# Fitting a nanobody to an ankyrin repeat protein

The surface this nanobody covers consists of short stretches of helix and their adjoining loops, on an ankyrin repeat domain-containing protein from Actinomycetes.

Target sequence: MSDDDLRKLRAQAADGDQDAVDQLVELAGERGDFDELRRLADEGSSDAVDVLVELAGERGDKDELRRLAEAGSSDAADVLAELEDSE

Starting nanobody: QVQLVETGGGLVQAGGSLRLSCATSGFTSNYFIGGWYRQAPGKERELVASINNGGTTTYADSVKGRFTISRDNAKNTISLEMNSLKPDDTAVYYCNIKRYTGGDSDNWGQGTQVTVSS

Backbone model:
Amino acid sequence: MSDDDLRKLRAQAADGDQDAVDQLVELAGERGDFDELRRLADEGSSDAVDVLVELAGERGDKDELRRLAEAGSSDAADVLAELEDSE
Amino acid sequence: QVQLVETGGGLVQAGGSLRLSCATSGFTSNYFIGGWYRQAPGKERELVASINNGGTTTYADSVKGRFTISRDNAKNTISLEMNSLKPDDTAVYYCNIKRYTGGDSDNWGQGTQVTVSS
């Protein structure tokens, strides 16, 4: 994806285009871009939260999972509990 | 840009009830921990109750069974129902939010005074 395509996609997402938000989440997930995923989650994307949980679980990032669980992600709480049980 | 406005305080007799409301604006995410805090004169601000996006709550021991926190994401409100009020509950009550990404502990509103007379 070109830089111009990404800028257009971000502009569309800023205007509330849900398809653009979904594409940004998918792209950030493929790239492992935690900073972008966190921004998208803070802007209201529940899909970004799901991807953050998946990536944090894959990396064993308990601090990220704990923050997500504290904010209300039951999936994050489950993944965190699994990681803590395997220790 | 995040704004928090507390309402619902007042003067009430011991044993009475009040409902506090916190209007939140300037953000779109529901992934935060909402909280009610209180500060009596000469004391540190203390957490009274919290609620996250999944509805999980915590309460200070001194208010368990008497206070109920709730949130309505559609109305952008965090509410504290206070029953069986005691003079020791007298304080300025503040709401606050802590976003999942962290670092938002300085988003305090003006607070609302609760005074419980015996």

All structures and binding outcomes here are computed, not measured. Numbering runs sequentially along each chain, not by an antibody scheme. Each variant mutates the current lead, the best nanobody so far, and is compared with it.

## 1. T28K

Q: T28 lies in CDR1 of the starting design, which has no reliable pose. Does T28K weaken predicted binding?

A: No, it strengthens it, and this variant becomes the current lead. K28 rests against target E43, probably helped by their opposite charges.

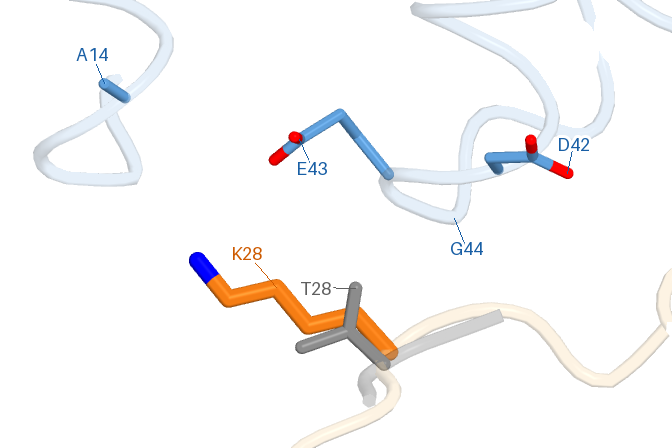
T28K beside target D42, E43 and G44, with the old side chain gray, the new one orange and target residues blue. The close-ups each come from a single predicted structure, whose polar contacts are dashed; the text counts only contacts that most of the models share.

## 2. Y100F

Q: In CDR3, Y100 contacts target R38, L52, R67 and L68 and hydrogen-bonds to E64. How does Y100F shift predicted binding, if at all?

A: Downward. The pose becomes uncertain, suggesting that this lead relies on the hydroxyl's bond to target E64.

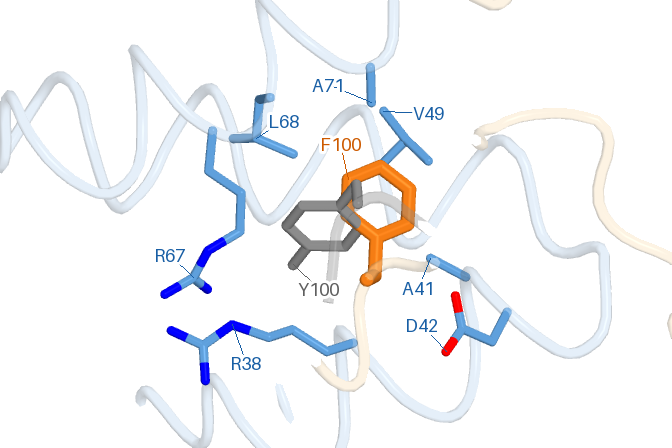
Y100F near target R38, R67 and L68.

## 3. I33G

Q: I33 in CDR1 leans on target E70. Does I33G improve predicted recognition?

A: No, it worsens greatly. No dependable pose emerges, perhaps because glycine removes the side chain and loosens the loop.

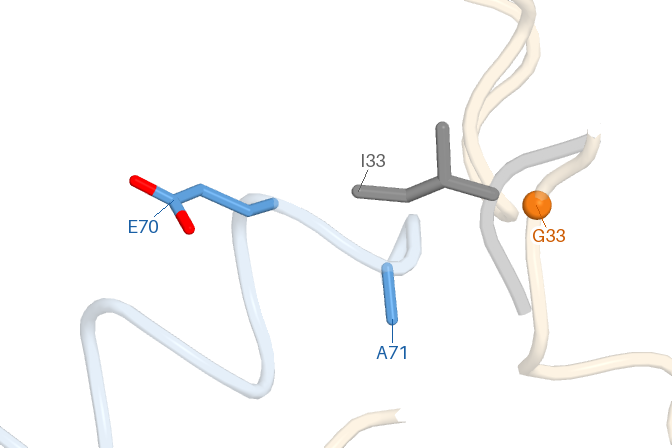
I33G overlaid on the lead's pose, beside target E70 and A71.

## 4. S29D, G54E, R99K, Y100G

Q: S29 hydrogen-bonds to target A41's backbone and contacts D42, which binder R99 grazes. G54 in CDR2 brushes target A71 and G72, while Y100 sits against target R38, L68 and their neighbors. Would these four mutations be expected to raise or lower binding?

A: Lower it sharply, most likely. The binder cannot be placed reliably. Losing the ring and adding acids near an acidic surface may both contribute.

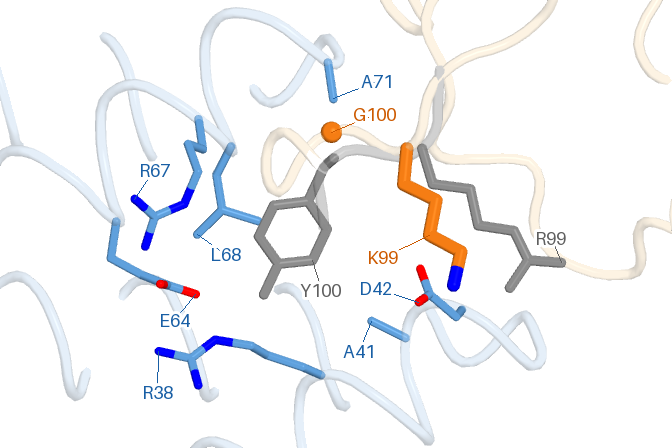
Y100G and R99K overlaid on the lead's pose, near target R38, D42 and L68.

## 5. I33V

Q: The current lead still has I33 against target E70. For predicted binding, is I33V an upgrade or a downgrade?

A: An upgrade, and it is carried forward. V33 only grazes target E70 and A71, while binder Y31 gains contact with target G72. Valine may let the loop settle while keeping the branched support that glycine lacks.

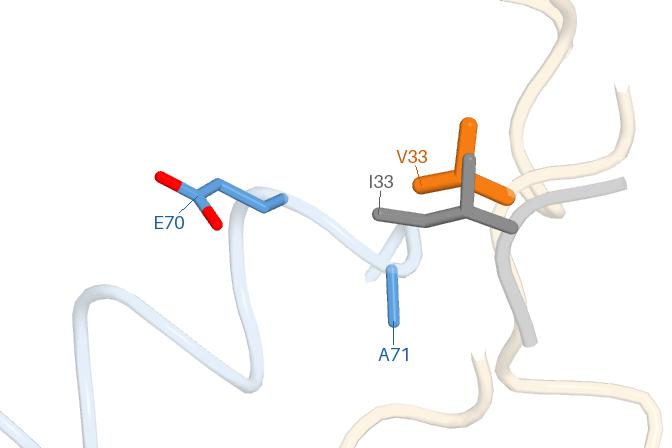
I33V beside target E70 and A71.

## 6. Y31L, G34A, G54A, Y100F

Q: Y31 in CDR1 covers target V49, A71, G72 and S73. G34 has no lasting contact, G54 skims target G72, and Y100 retains its packing and its bond to target E64. Do these mutations weaken predicted binding?

A: No, they strengthen it, and all four are kept. L31 keeps the same partners, A34 remains out of contact, and A54 and N53 press on target G72. F100 meets target A41, L52 and L68, a nonpolar patch that plausibly suits it. Since Y100F alone hurts, its effect seems to depend on the accompanying mutations.

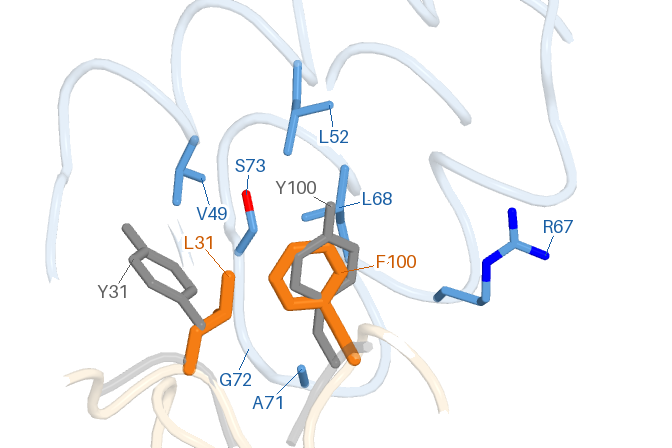
Y100F and Y31L among target V49, L52, L68 and A71.

## 7. F32I, N52F

Q: F32 in CDR1 grazes target A71. N52 in CDR2 hydrogen-bonds to target E70's backbone and contacts A71 and G72. How does predicted binding shift with F32I and N52F?

A: Steeply downward, leaving no trustworthy pose. Phenylalanine cannot replace asparagine's side-chain hydrogen bond, a plausible cause, though F32I may also matter.

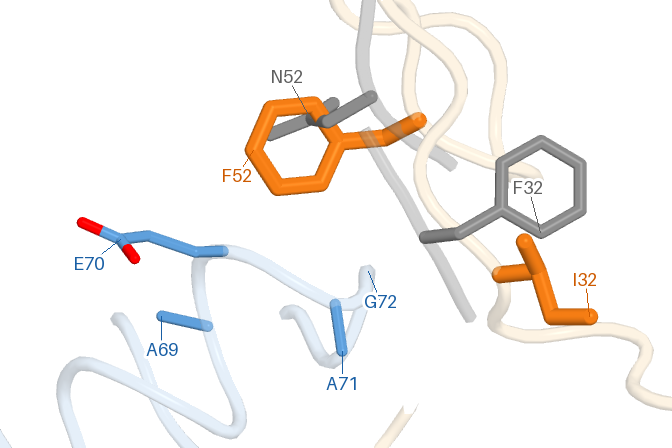
N52F and F32I near target E70, A71 and G72.

## 8. K28T, L31Y

Q: K28 forms a salt bridge with target E43, and L31 covers target V49 and A71 through S73. Does restoring both original residues improve predicted recognition?

A: No, it becomes much worse, and the pose is unresolved. Threonine cannot form the salt bridge, and tyrosine, tolerated earlier, may fit poorly alongside binder F100.

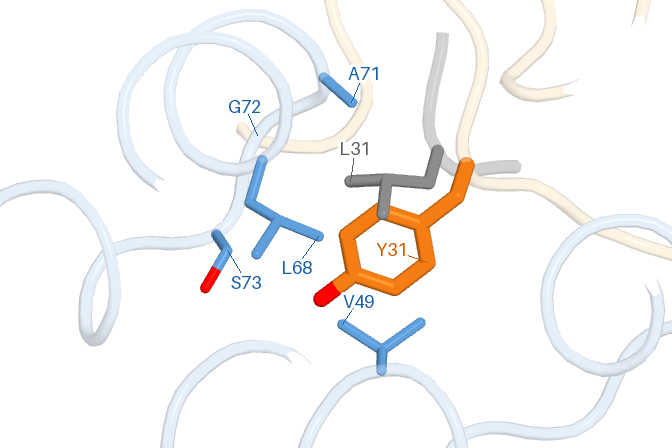
L31Y beside target V49, A71, G72 and S73.

## 9. K28T, F100Y

Q: K28 pairs with target E43, and F100 rests on target A41, L52 and L68. Would K28T with F100Y be expected to raise or lower binding?

A: Lower it, most likely. T28 hydrogen-bonds to target E43's backbone, and Y100 regains its bond to target E64. These apparently do not make up for the salt bridge, although neither mutation is tested alone in this lead.

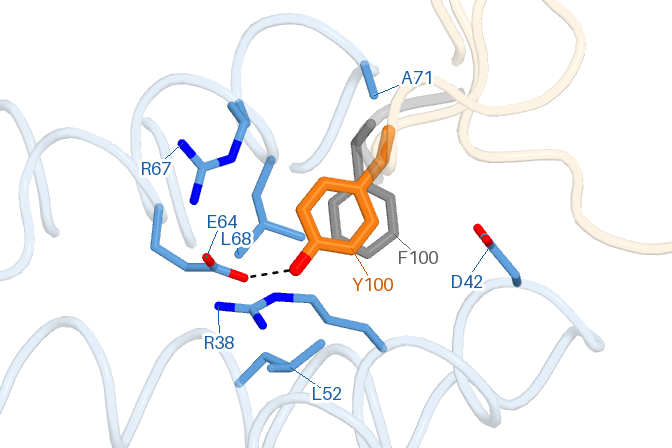
F100Y among target R38, L52, E64 and L68.

## 10. L31A, F32K, N53S, A54V

Q: L31, F32, N53 and A54 gather around target A71 and G72, with N53 bonded backbone to backbone with A71. Is this variant a predicted upgrade or downgrade?

A: A large downgrade, with no convincing pose. Trimming leucine, adding charge or crowding target G72 could each spoil the fit.

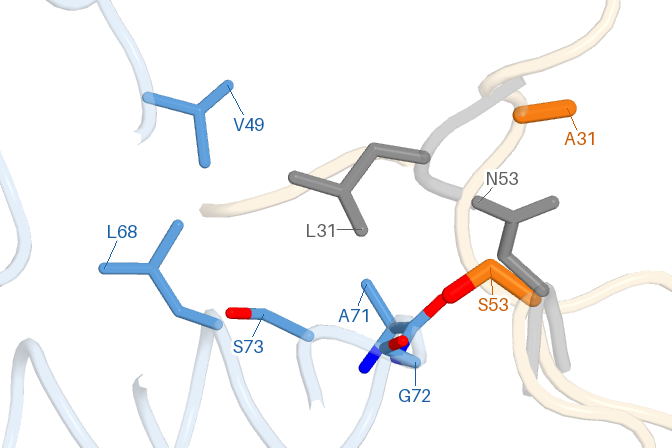
L31A and N53S overlaid on the lead's pose, near target V49, A71 and G72.

## 11. K28I, F32P, F100L, T101S

Q: K28 pairs with target E43, F32 brushes target A71, and F100 covers the nonpolar patch. T101 in CDR3 contacts target R38 and hydrogen-bonds to D42. Do these mutations weaken predicted binding?

A: Yes, greatly. I28 merely skims target D42, and P32 still brushes target A71. L100 contacts target R38 and L68, S101 contacts target R38 and R39, and both bond to D42. Nearby loop contacts also rearrange. Losing the salt bridge and aromatic ring probably outweighs the new bonds.

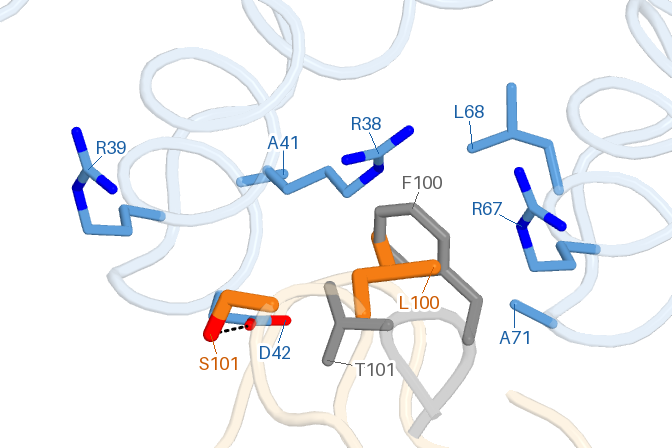
F100L and T101S near target R38, R39, D42 and L68.

## 12. K98R

Q: K98 in CDR3 has no persistent target contact. How does K98R shift predicted binding, if at all?

A: It hardly shifts, and the current lead stays. R98 keeps the charge and likewise finds no steady partner. Binder N53 loses its packing against target G72 at no evident cost.

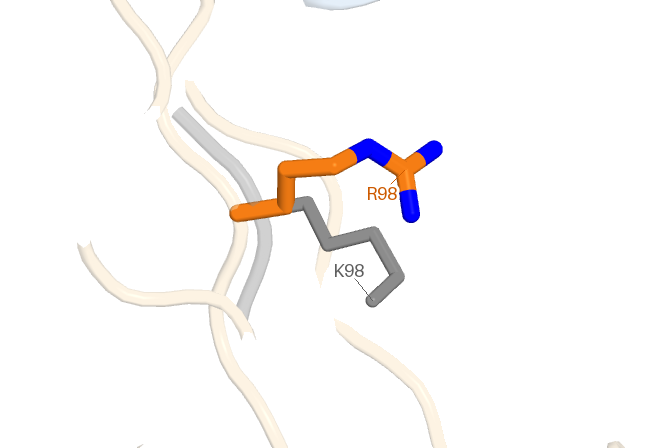
K98R, with no target residue close enough to draw.

## 13. N53Y, G103D

Q: N53 bonds to target A71's backbone and contacts G72, while G103 in CDR3 has no steady partner. Do N53Y and G103D improve predicted recognition?

A: Yes, and both are carried forward. Y53 keeps the old contacts, lies against target A71 and adds a hydrogen bond to target S73's backbone. L31 trades target V49 and A71 for G44, V33 settles on target A71, and R99 replaces S29 against target D42. D103 makes no steady contact, so Y53 is the likelier contributor, though it is not tested alone.

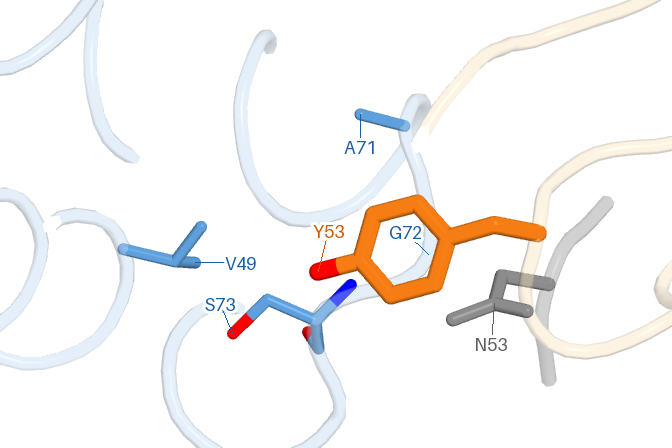
N53Y beside target A71, G72 and S73.

## 14. S29K, Y53N, F100W, T101Q

Q: S29 skims target A41 through G44, and Y53 holds target A71 through S73. F100 now contacts target R38, A41, V49, L68 and A71, and both it and T101 bond to target D42. Would these mutations be expected to raise or lower binding?

A: Lower it greatly, most likely. No reliable pose remains. Larger residues may crowd CDR3, and Y53N removes the ring from the target loop.

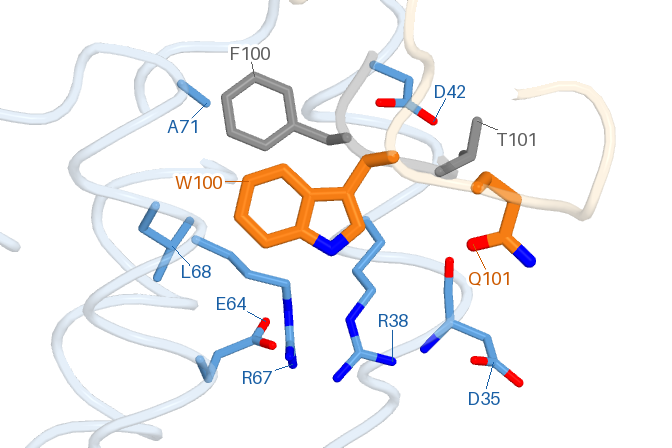
F100W and T101Q near target R38, D42 and L68.

## 15. Y53F, R99S

Q: Y53 hydrogen-bonds to target S73's backbone, and R99 lies against target D42. Is Y53F with R99S a predicted upgrade or downgrade?

A: A downgrade. F53 keeps its contacts with target A71 and G72 but loses the S73 bond, while S99 hydrogen-bonds to target D42. The missing hydroxyl, the lost positive charge or both may be responsible.

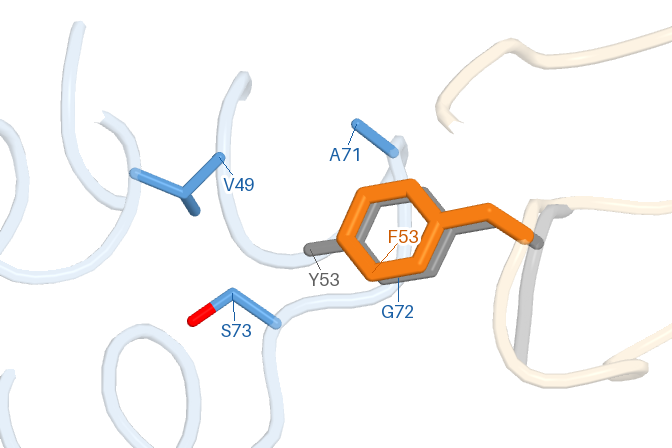
Y53F beside target A71, G72 and S73.

## 16. K28P, S29A, Y53M, T101I

Q: K28 pairs with target E43, S29 brushes the same stretch, Y53 bonds to target A71 and S73, and T101 bonds to target D42. Do these mutations weaken predicted binding?

A: Yes, severely, and the binder's placement becomes uncertain. A likely reason is that nonpolar side chains replace polar anchors in all three CDRs.

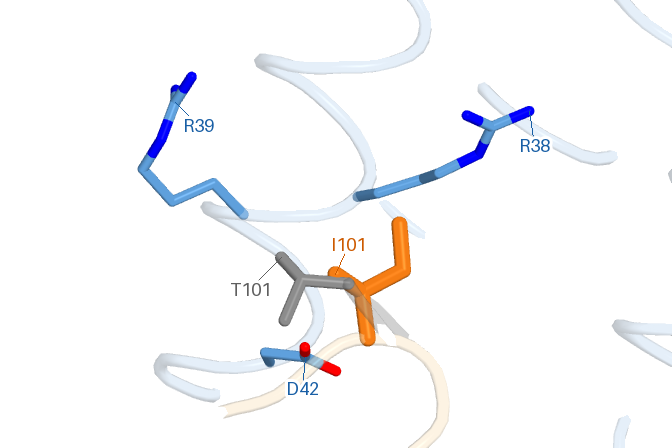
T101I near target R38, R39 and D42.

## What the predictions favor

The best design overall is variant 13: QVQLVETGGGLVQAGGSLRLSCATSGFKSNLFVAGWYRQAPGKERELVASINYAGTTTYADSVKGRFTISRDNAKNTISLEMNSLKPDDTAVYYCNIKRFTGDDSDNWGQGTQVTVSS

It carries T28K, Y31L, I33V, G34A, N53Y, G54A, Y100F and G103D. Its predicted binding is far better than the starting design's, and its interface is modelled with moderate confidence.

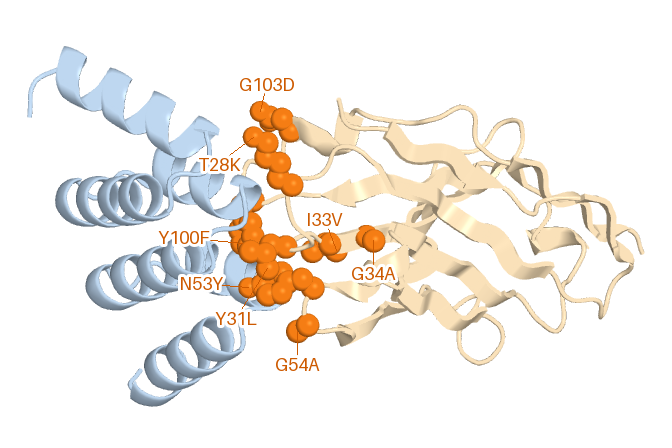
The final complex, with the target pale blue, the binder pale orange and side chains that differ from the start as orange spheres.

At the target's acidic D42 and E43, the predictions favor a positive charge at binder position 28 and a small hydrogen-bonding residue at 101, with R99 alongside. The nonpolar patch around target L68 suits a single aromatic ring at 100, with phenylalanine favored only in the company of other mutations. Along target E70 to S73, the binder does best with N52 and Y53 bonding to backbone and a small A54 beside them. Modest aliphatic residues at 31 and 33 complete the fit.

The predictions disfavor glycine at 33. On the less direct evidence of combined mutations, they also disfavor removing the charge at 28, shrinking or enlarging the ring at 100, and placing purely nonpolar side chains at 52, 53 or 101.